The target is the protein annotated as "Thioesterase putative domain-containing protein", from Xanthomonadales.

Target sequence: MNANDSAATALESHIRGTIPLADAMDLKLRRYTGDLLEMTAPLAPNVNDKGCAFGGSMASLLTLAGWGLIELGLRAEGQDCDIYVGNSELRYQEPVWGELRGIARFVESDALARLAHALRSRGKGHIDVVCEIVGKQRPATLLTARFFARLRGK

Starting minibinder sequence: SDDEEDAEMKAVIEIYKKGGGVSMLEALFLMQLKQAKEKGDEEAFAAVMASYPKEHHEKLLKKLAKLES

A model of the two together, with the target as the first chain:
């Protein structure tokens, strides 16, 4: 198991152990590459009365995927931060009738480096992510979000 | 600008503080509820509540009330 896989396993356990809603969703952190984080959740605990994925479960999965991408990136930089979700936009484009697959990416390729620099120089900064629930021909649900990070103790 | 970022970040952090120890997921939904209420958009407010598990509605609304006190 490589360092990214170990970090992902530990983060999944932490999320589910500390956020009851996340544990109820039965989420799994499937993949972390440094540039991308994928989470999944089964449909059954996340189904609405129409038989498709509950909107709140999709929003929660994507928000946690975006947060996890940032958290693991900052941990790899040795930065111990409080991370806050800020302004975001959710777009529900298609119903999801099966497993929820959420994929988070940074909006810009140098985003993490710029955040790390801001943390070193100002103790705080922001970072933008885009997250999607995988759909047939387009994202089934799209989240664009700004997160804020602050060095813990500041 | 740095000033705009600082103000935006402060407003976001205030939600976490005044809500009485909210999680990041609670903060997401609280921000959407707060915005809908400020706009008087009852339809948006109901849509956000419908997207949140019913067994947790009372707890979420109590935290929303703390943000407004």
């Amino acid at each position: 198991m490589n360092a990214n896989d170990s970090a992902a396993t530990a983060l999944e356990s932490h999320i589910r152990g500390t956020i009851p809603l996340a544990d109820a969703m039965d989420l799994k952190l499937r993949r972390y590459t440094g540039d991308l984080l994928e989470m999944t959740a089964p449909l059954a605990p996340n189904v609405n009365d129409k038989g498709c994925a509950f909107g709140g479960s999709m929003a929660s999965l994507l928000t946690l995927a975006g947060w996890g991408l940032i958290e693991l990136g900052l941990r790899a930089e040795g930065q111990d931060c409080d991370i806050y979700v800020g302004n975001s936009e959710l777009r529900y484009q298609e119903p999801v009738w099966g497993e929820l697959r959420g994929i988070a990416r940074f909006v810009e390729s140098d985003a993490l480096a710029r955040l790390a620099h801001a943390l070193r120089s100002r103790g705080k900064g922001h970072i933008d992510v885009v997250c999607e629930i995988v759909g047939k021909q387009r994202p089934a649900t799209l989240l664009t979000a700004r997160f804020f990070a602050r060095l813990r103790g500041k | 600008s740095d000033d705009e970022e600082d103000a935006e970040m402060k407003a976001v952090i205030e939600i976490y503080k005044k809500g009485g120890g909210v999680s990041m997921l609670e903060a997401l939904f609280l921000m959407q509820l707060k915005q809908a209420k400020e706009k008087g958009d009852e339809e948006a407010f109901a849509a956000v509540m419908a997207s949140y598990p019913k067994e947790h509605h009372e707890k979420l609304l109590k935290k929303l009330a703390k943000l407004e006190s």

All structures and binding outcomes here are computed predictions, and none has been checked by experiment.

The first step makes the binder swaps L25I, L28H and H56F, and the result is predicted to bind more tightly than the starting design. In the binder's second helix, I25 keeps leucine's contacts with target S60 and L64 but exchanges T63 for L21. Position 28 gives up a nonpolar contact with target A59 for a hydrogen bond to S88. In the fourth helix, where H56 has no lasting contact, F56 lies against target L21. Better nonpolar cover for that leucine and the new hydrogen bond could both help, though their shares cannot be separated. This design becomes the current lead.

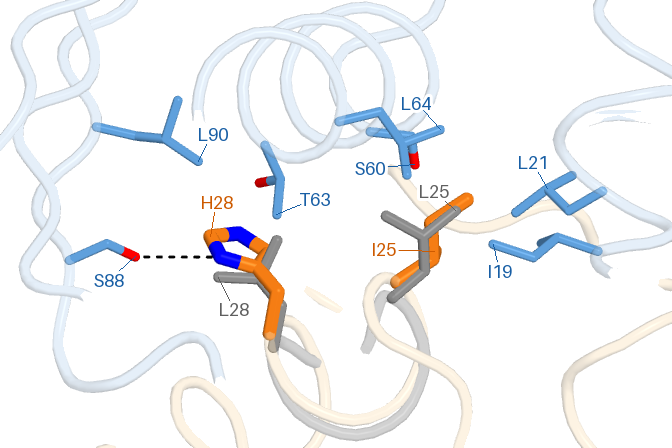
Binder swaps L25I and L28H near target L21, S60, T63, L64 and S88, with old side chains in gray, new ones in orange and target residues in blue. Each close-up shows one of several predicted models, with close polar atoms joined by dashes; a bond that most other predictions lack is treated as absent in the text.

With E5D, F29M and S51D, the design underperforms badly in silico, and no reliable bound arrangement emerges. In the lead, E5 of the binder's first helix pairs with target R122 and hydrogen-bonds to H126, while F29 rests on target G56. S51, in the third helix, lies against target G55 and bonds to G56 backbone to backbone. Aspartate may be too short at 5, or costly to bury at 51, and methionine lacks the flat face of a ring. The lead stands.

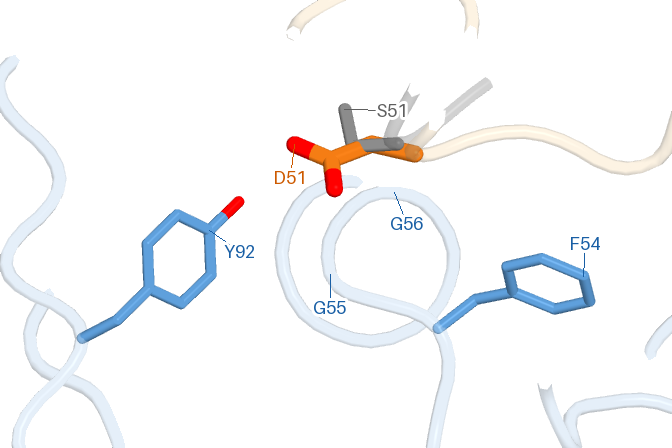
Binder swap S51D beside target F54, G55, G56 and Y92.

The next step, D6A, Y16L and Y52E, is predicted to bind far more weakly and has no dependable pose. Alanine cannot make the salt bridges from binder D6 to target R122 and K124. Leucine removes the ring of Y16, which lies on target Y84 and hydrogen-bonds to the backbone of V85. Glutamate puts a charge where the loop residue Y52 covers target L21. Any of these could account for the loss, and none is kept.

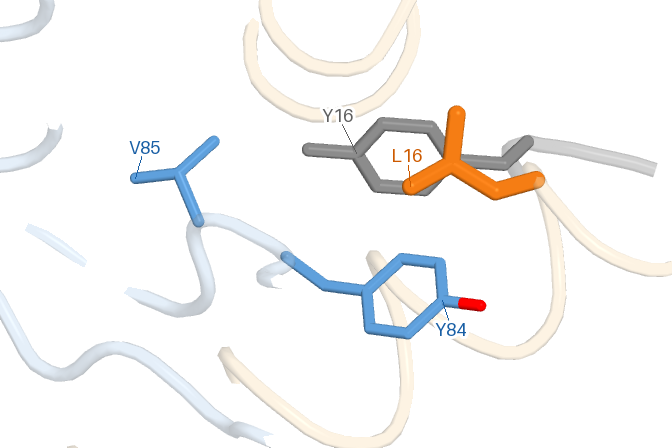
Binder swap Y16L beside target Y84 and V85.

A27S, F29Y and M31K, all in the binder's second helix, together underperform by a wide margin in silico. The variant cannot be placed with confidence, so only the old contacts offer clues: A27 grazes target V85, F29 covers G56, and M31 lies over V85 and G86. Each swap brings a polar group to a surface where side chains offer it no partner, which may make water costly to shed. The lead is unchanged.

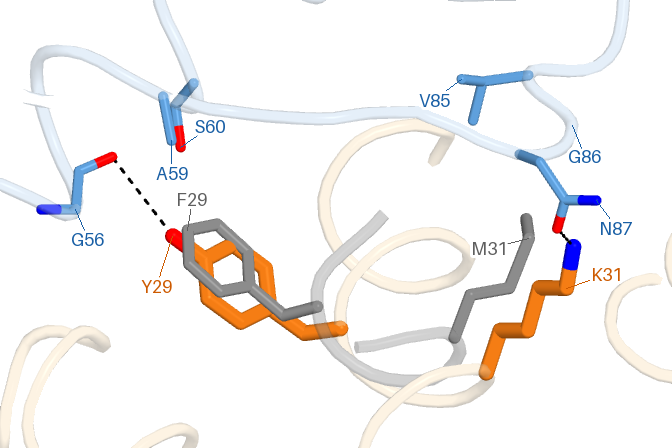
Binder swaps F29Y and M31K with target G56, A59, S60, V85, G86 and N87.

F29W, made alone, is predicted to bind much more weakly and is dropped. Tryptophan still rests on target G56, and the only loss is a salt bridge elsewhere, from binder E8 to target R146. The contacts do little to explain so large a decline. Since the tyrosine and methionine variants also fare poorly, albeit alongside other swaps, the site may be closely matched to the shape of phenylalanine.

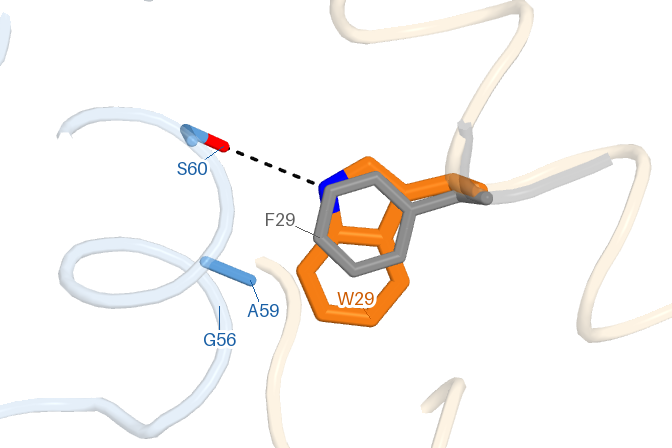
Binder swap F29W near target G56, A59 and S60.

Another single swap, M24G, falls far short of the current lead in silico. Binder M24, early in the second helix, spreads across target T63, L64, W67 and V85, whereas glycine only brushes T63 and V85. Binder E8 also loses target R146, and binder S51 loses G55. Removing the side chain probably leaves a hydrophobic patch uncovered, and glycine's flexibility may loosen the helix. Methionine stays.

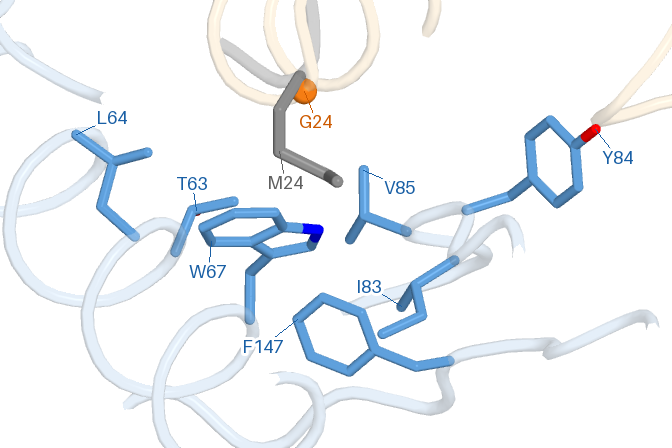
Binder swap M24G facing target T63, L64, W67 and V85.

Combining F29H, M31T and Q35E gives a design predicted to bind far more weakly, without a trustworthy pose. Histidine makes the ring over target G56 smaller and more polar, and threonine has less reach than methionine toward V85 and G86. Glutamate adds negative charge where binder Q35 just meets target N87. Poorer nonpolar packing is a plausible cause, but no single swap can be blamed, and the set is discarded.

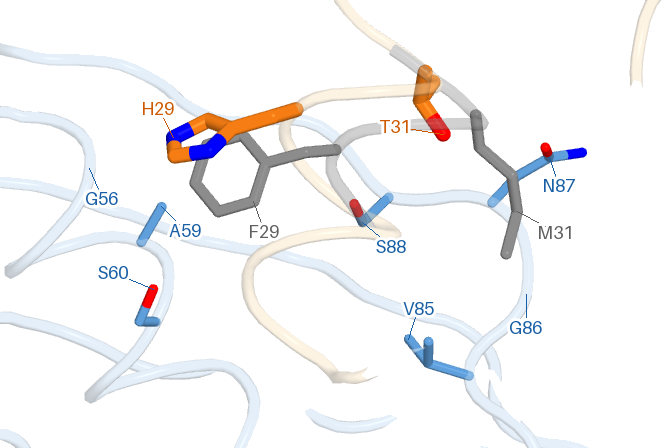
Binder swaps F29H and M31T near target G56, A59, V85 and G86.

E5P, I13R and Y16E alter the binder's first helix, and the design heavily underperforms in silico. No convincing complex forms. Proline cannot reproduce the bonds from E5 to target R122 and H126, and it may disturb the helix. I13 and Y16 both lie against target Y84, so their replacements present charges to an aromatic ring that had hydrophobic neighbors. The current lead remains.

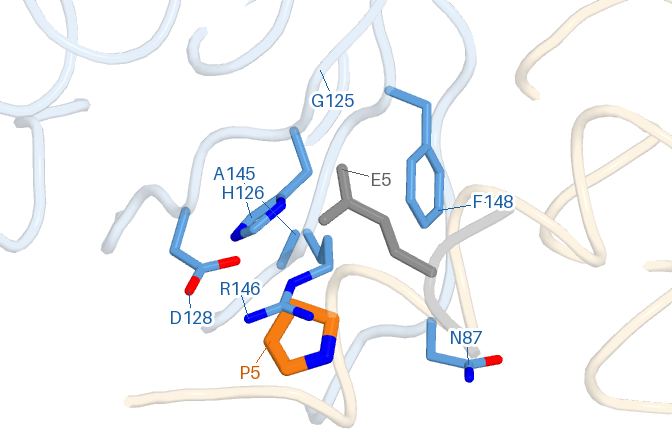
Binder swap E5P near target G125, H126, R146 and F148.

With S23N alone, the binder is predicted to bind more tightly. Position 23 lies in the loop before the second helix, where serine hardly reaches target I19 and the larger asparagine settles against it. Neighboring binder M24 gains contact with target F147, suggesting a snugger fit in this region. The salt bridge from binder E8 to target R146 disappears here too, so it is apparently dispensable. N23 joins the current lead.

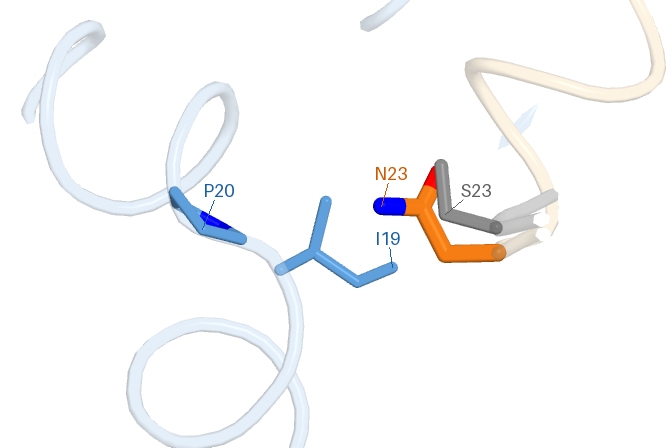
Binder swap S23N beside target I19 and P20.

The step that brings N23L, M31F and F56Y underperforms severely in silico and yields no credible pose. Leucine removes the polar amide next to target I19, and phenylalanine puts a rigid ring where flexible methionine fits over V85 and G86. Tyrosine adds a hydroxyl where binder F56 meets the nonpolar target residues P20, L21 and A24. Crowding or a buried polar group could be responsible. None of the swaps is adopted.

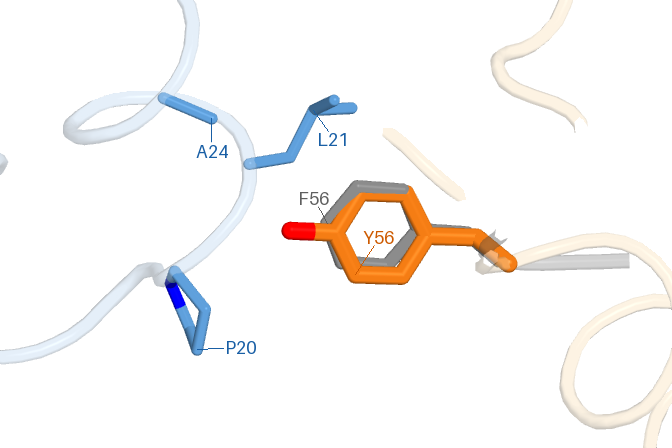
Binder swap F56Y against target P20, L21 and A24.

M9V is predicted to bind more weakly. From the binder's first helix, M9 reaches target K124, F148 and R150, while valine keeps F148 and R150 but loses K124. Lysine and arginine have long hydrocarbon stems that can serve as packing surfaces, and methionine's length probably lets it use both. Valine is also less suited to a helix. The lead keeps M9.

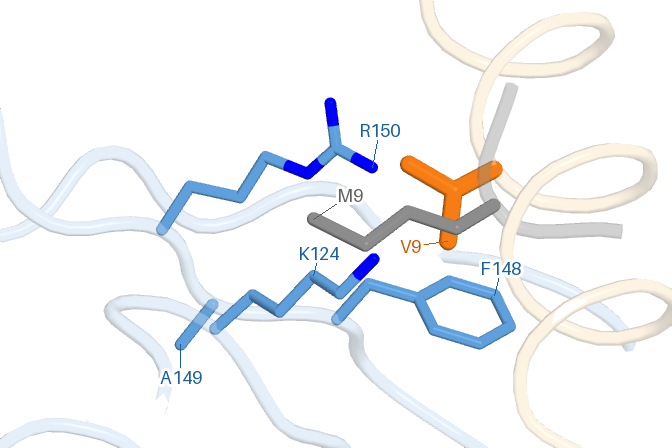
Binder swap M9V among target K124, F148, A149 and R150.

E5L, I25E and S51L leave the design far behind the lead in silico, with its placement uncertain. Leucine at 5 cannot hydrogen-bond to target H126, and leucine at 51 adds branched bulk beside the backbone bond to target G56. Binder I25 by now nestles among target I19, L21, S60, T63 and L64, a largely nonpolar site where a carboxylate would be expected to be costly. That swap is a reasonable suspect, but it is not tested alone. All three are set aside.

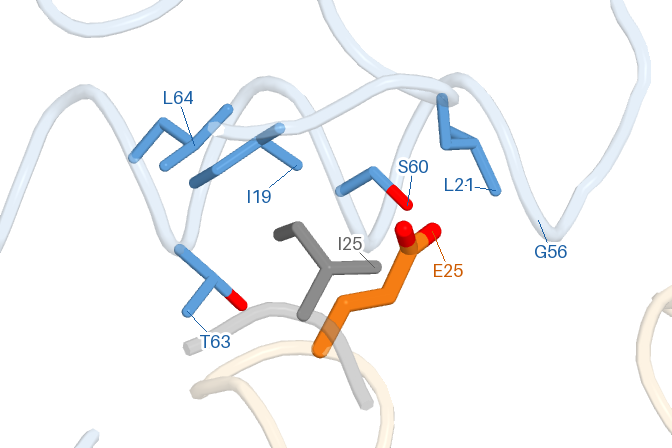
Binder swap I25E among target I19, L21, S60, T63 and L64.

Much weaker binding is predicted for Y16L, Q32H and A50M, again without a settled pose. Binder Q32 and A50 only skim target S88 and F54, respectively, so they have little to lose, though bulkier replacements might clash. Y16 has more at stake in its packing on target Y84 and its bond to the V85 backbone. This further poor showing with leucine suggests that the tyrosine matters, without isolating its effect. The lead holds.

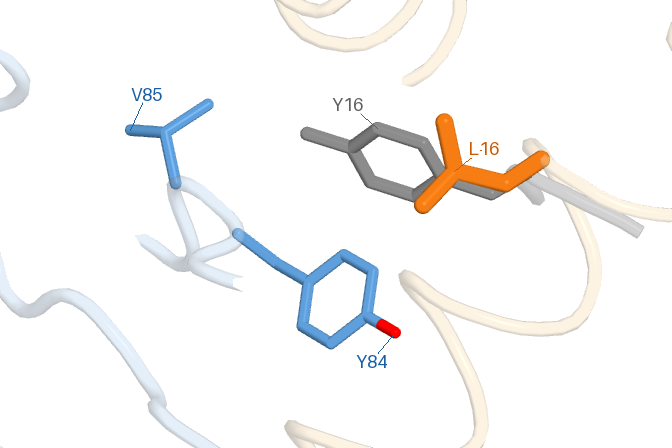
Binder swap Y16L next to target Y84 and V85.

A variant carrying E5M, D6H and N23S greatly underperforms in silico and cannot be positioned reliably. It removes the carboxylates that engage target H126, R122 and K124, and it undoes the asparagine that improved the modelled fit at target I19. Histidine, being mostly neutral, is a poor substitute for aspartate opposite basic residues. These losses may add up, and the variant is not carried forward.

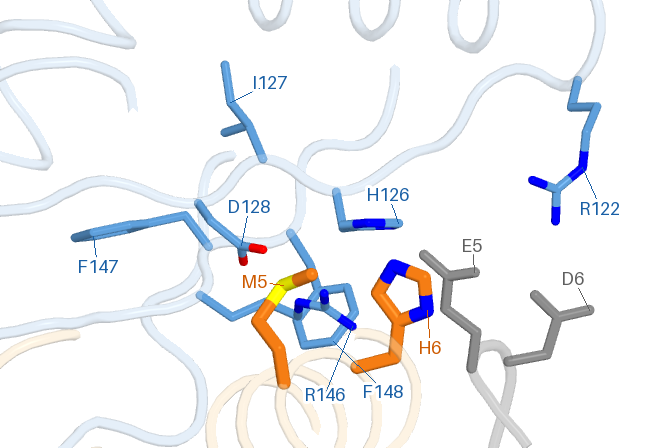
Binder swaps D6H and E5M near target R122, H126, R146 and F148.

E5Q, N23Q and F56L look conservative, yet the design is predicted to bind far more weakly. Binder Q5 still lies against target H126, but its hydrogen bond moves to R146. Q23 leaves target I19 to bond with the backbone of T18. L56 has no stable contact where phenylalanine covered target P20, L21 and A24. Binder Y52 also loses target L21, and binder M24 loses F147. The new hydrogen bonds seem unable to make up for the lost packing, and the lead stays as it is.

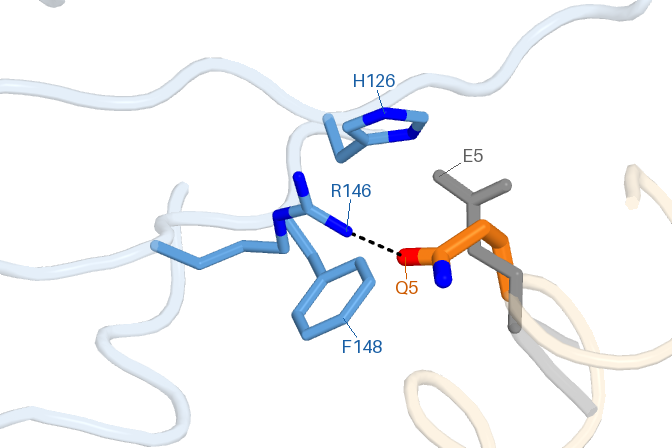
Binder swap E5Q with target H126, R146 and F148.

Together, M24P, S51M and E55K outperform the current lead in silico. Binder P24 sits on target L64 and W67, giving up methionine's contacts with T63, V85 and F147. Unlike glycine, proline offers a nonpolar ring and a rigid backbone, which is often well tolerated at the start of a helix. M51 exchanges the backbone bond to target G56 for packing on G55 and Y92. Binder position 55 makes no persistent contact with either charge. The credit cannot be divided, and all three swaps enter the lead.

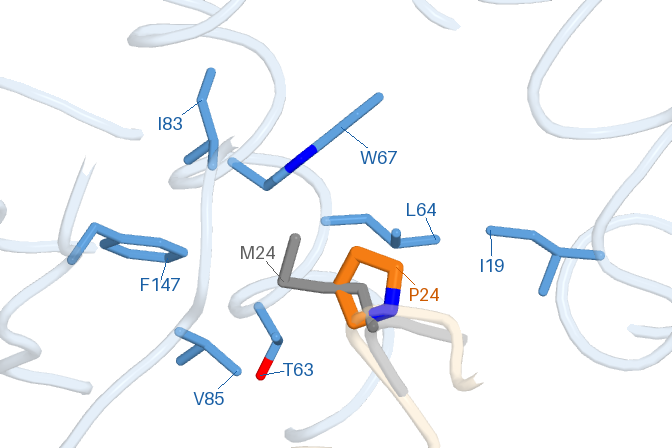
Binder swap M24P facing target T63, L64, W67, V85 and F147.

Tighter binding is predicted for G19A, K34L and Q35K. Binder positions 19 and 34 stay clear of the target, so any benefit there would be indirect, perhaps through steadier helices. Where Q35 only grazes target N87, the longer K35 hydrogen-bonds to it and to the backbone of S88. The second helix also shifts its contacts, with binder A27, H28 and F29 gaining target V85, T63 and A59, respectively. Binder V12, M31 and M51 lose target G86, V85 and Y92 in turn. Lysine's bonds are a plausible contributor, and the whole set passes into the current lead.

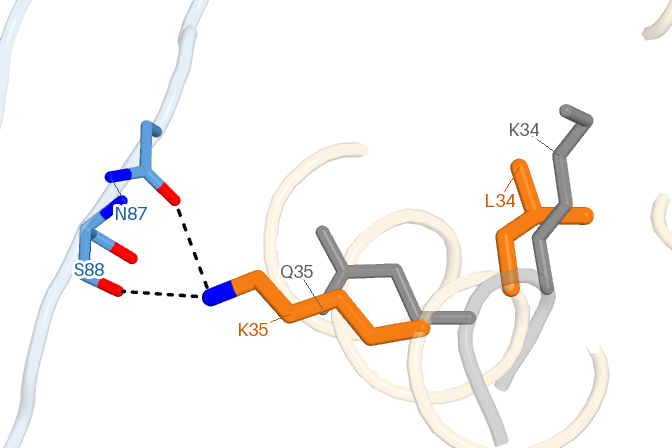
Binder swaps Q35K and K34L near target N87 and S88.

Y16H, P24F and F56Y sharply underperform in silico. Binder H16 packs against target Y84 and V85 but lacks tyrosine's hydrogen bond to the V85 backbone. F24 keeps target W67 and reaches I83 and V85 at the expense of L64, while Y56 keeps target L21 and loses P20. Some contacts appear elsewhere, including the backbone bond from binder M51 to target G56. The lost bond at 16 or a poorer fit of the larger rings may outweigh them. The lead is retained.

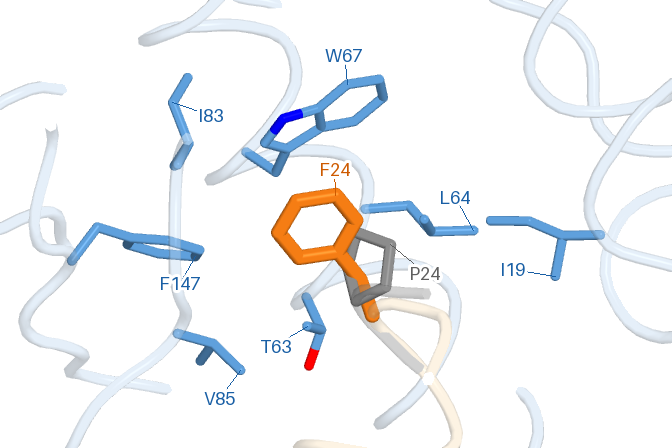
Binder swap P24F near target L64, W67, I83 and V85.

D6E performs about as well as the current lead in silico. Glutamate keeps the salt bridge to target K124 but not the one to R122, and binder M9 slips off target R150. Preserving the negative charge appears to be enough at this position, with no benefit from the added length. D6 is kept.

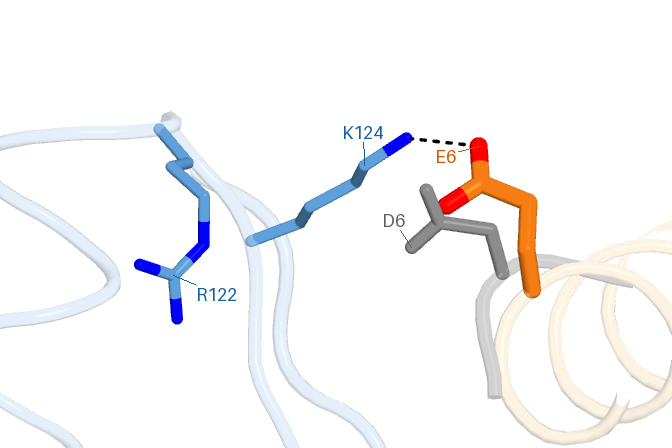
Binder swap D6E beside target R122 and K124.

The best design overall carries L25I, L28H and H56F, then S23N, then M24P, S51M and E55K, and finally G19A, K34L and Q35K. It is predicted to bind far more tightly than the starting design, with a confidently modelled interface.

Final sequence: SDDEEDAEMKAVIEIYKKAGGVNPIEAHFLMQLLKAKEKGDEEAFAAVMAMYPKKFHEKLLKKLAKLES

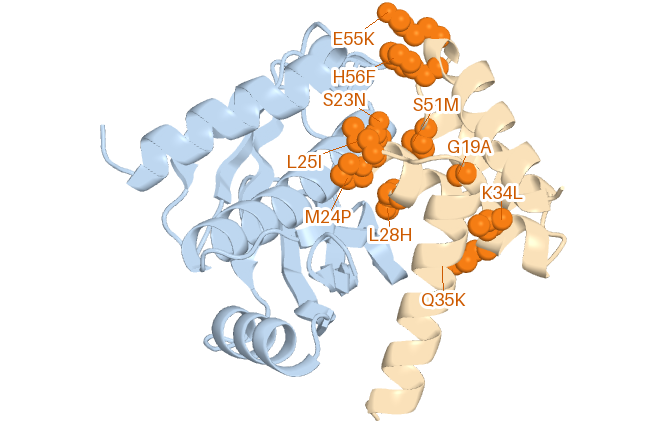
The final complex, with the target in pale blue, the binder in pale orange and side chains that differ from the start as orange spheres.

The predictions favor a binder that covers this target's nonpolar patches with closely fitted side chains. On the second helix, that means proline or methionine at 24 against target W67, a branched hydrophobic residue at 25 among L21, S60 and L64, and phenylalanine at 29 near G56 and A59. Binder Y52, P53 and F56 complete the cover of target L21, with M51 over G55 and G56. Along the target's strands, the favored residues are a long methionine at binder position 9, reaching K124, F148 and R150, and I13 and Y16 against Y84.

Polar groups fare best in these models where they have partners: glutamate at 5 for target H126 and R146, either acid at 6 for K124, the Y16 hydroxyl for the V85 backbone, and H28 and K35 for the strand bearing N87 and S88. Asparagine at 23 is also favored, through its fit against target I19.

The clearest things to avoid, each predicted to hurt on its own, are glycine at 24, tryptophan at 29 and shortening 9 to valine. With less certainty, because the swaps come in groups, the predictions also argue against replacing E5, Y16, M31 or F56, and against putting charges on the hydrophobic faces at 13, 25 and 52.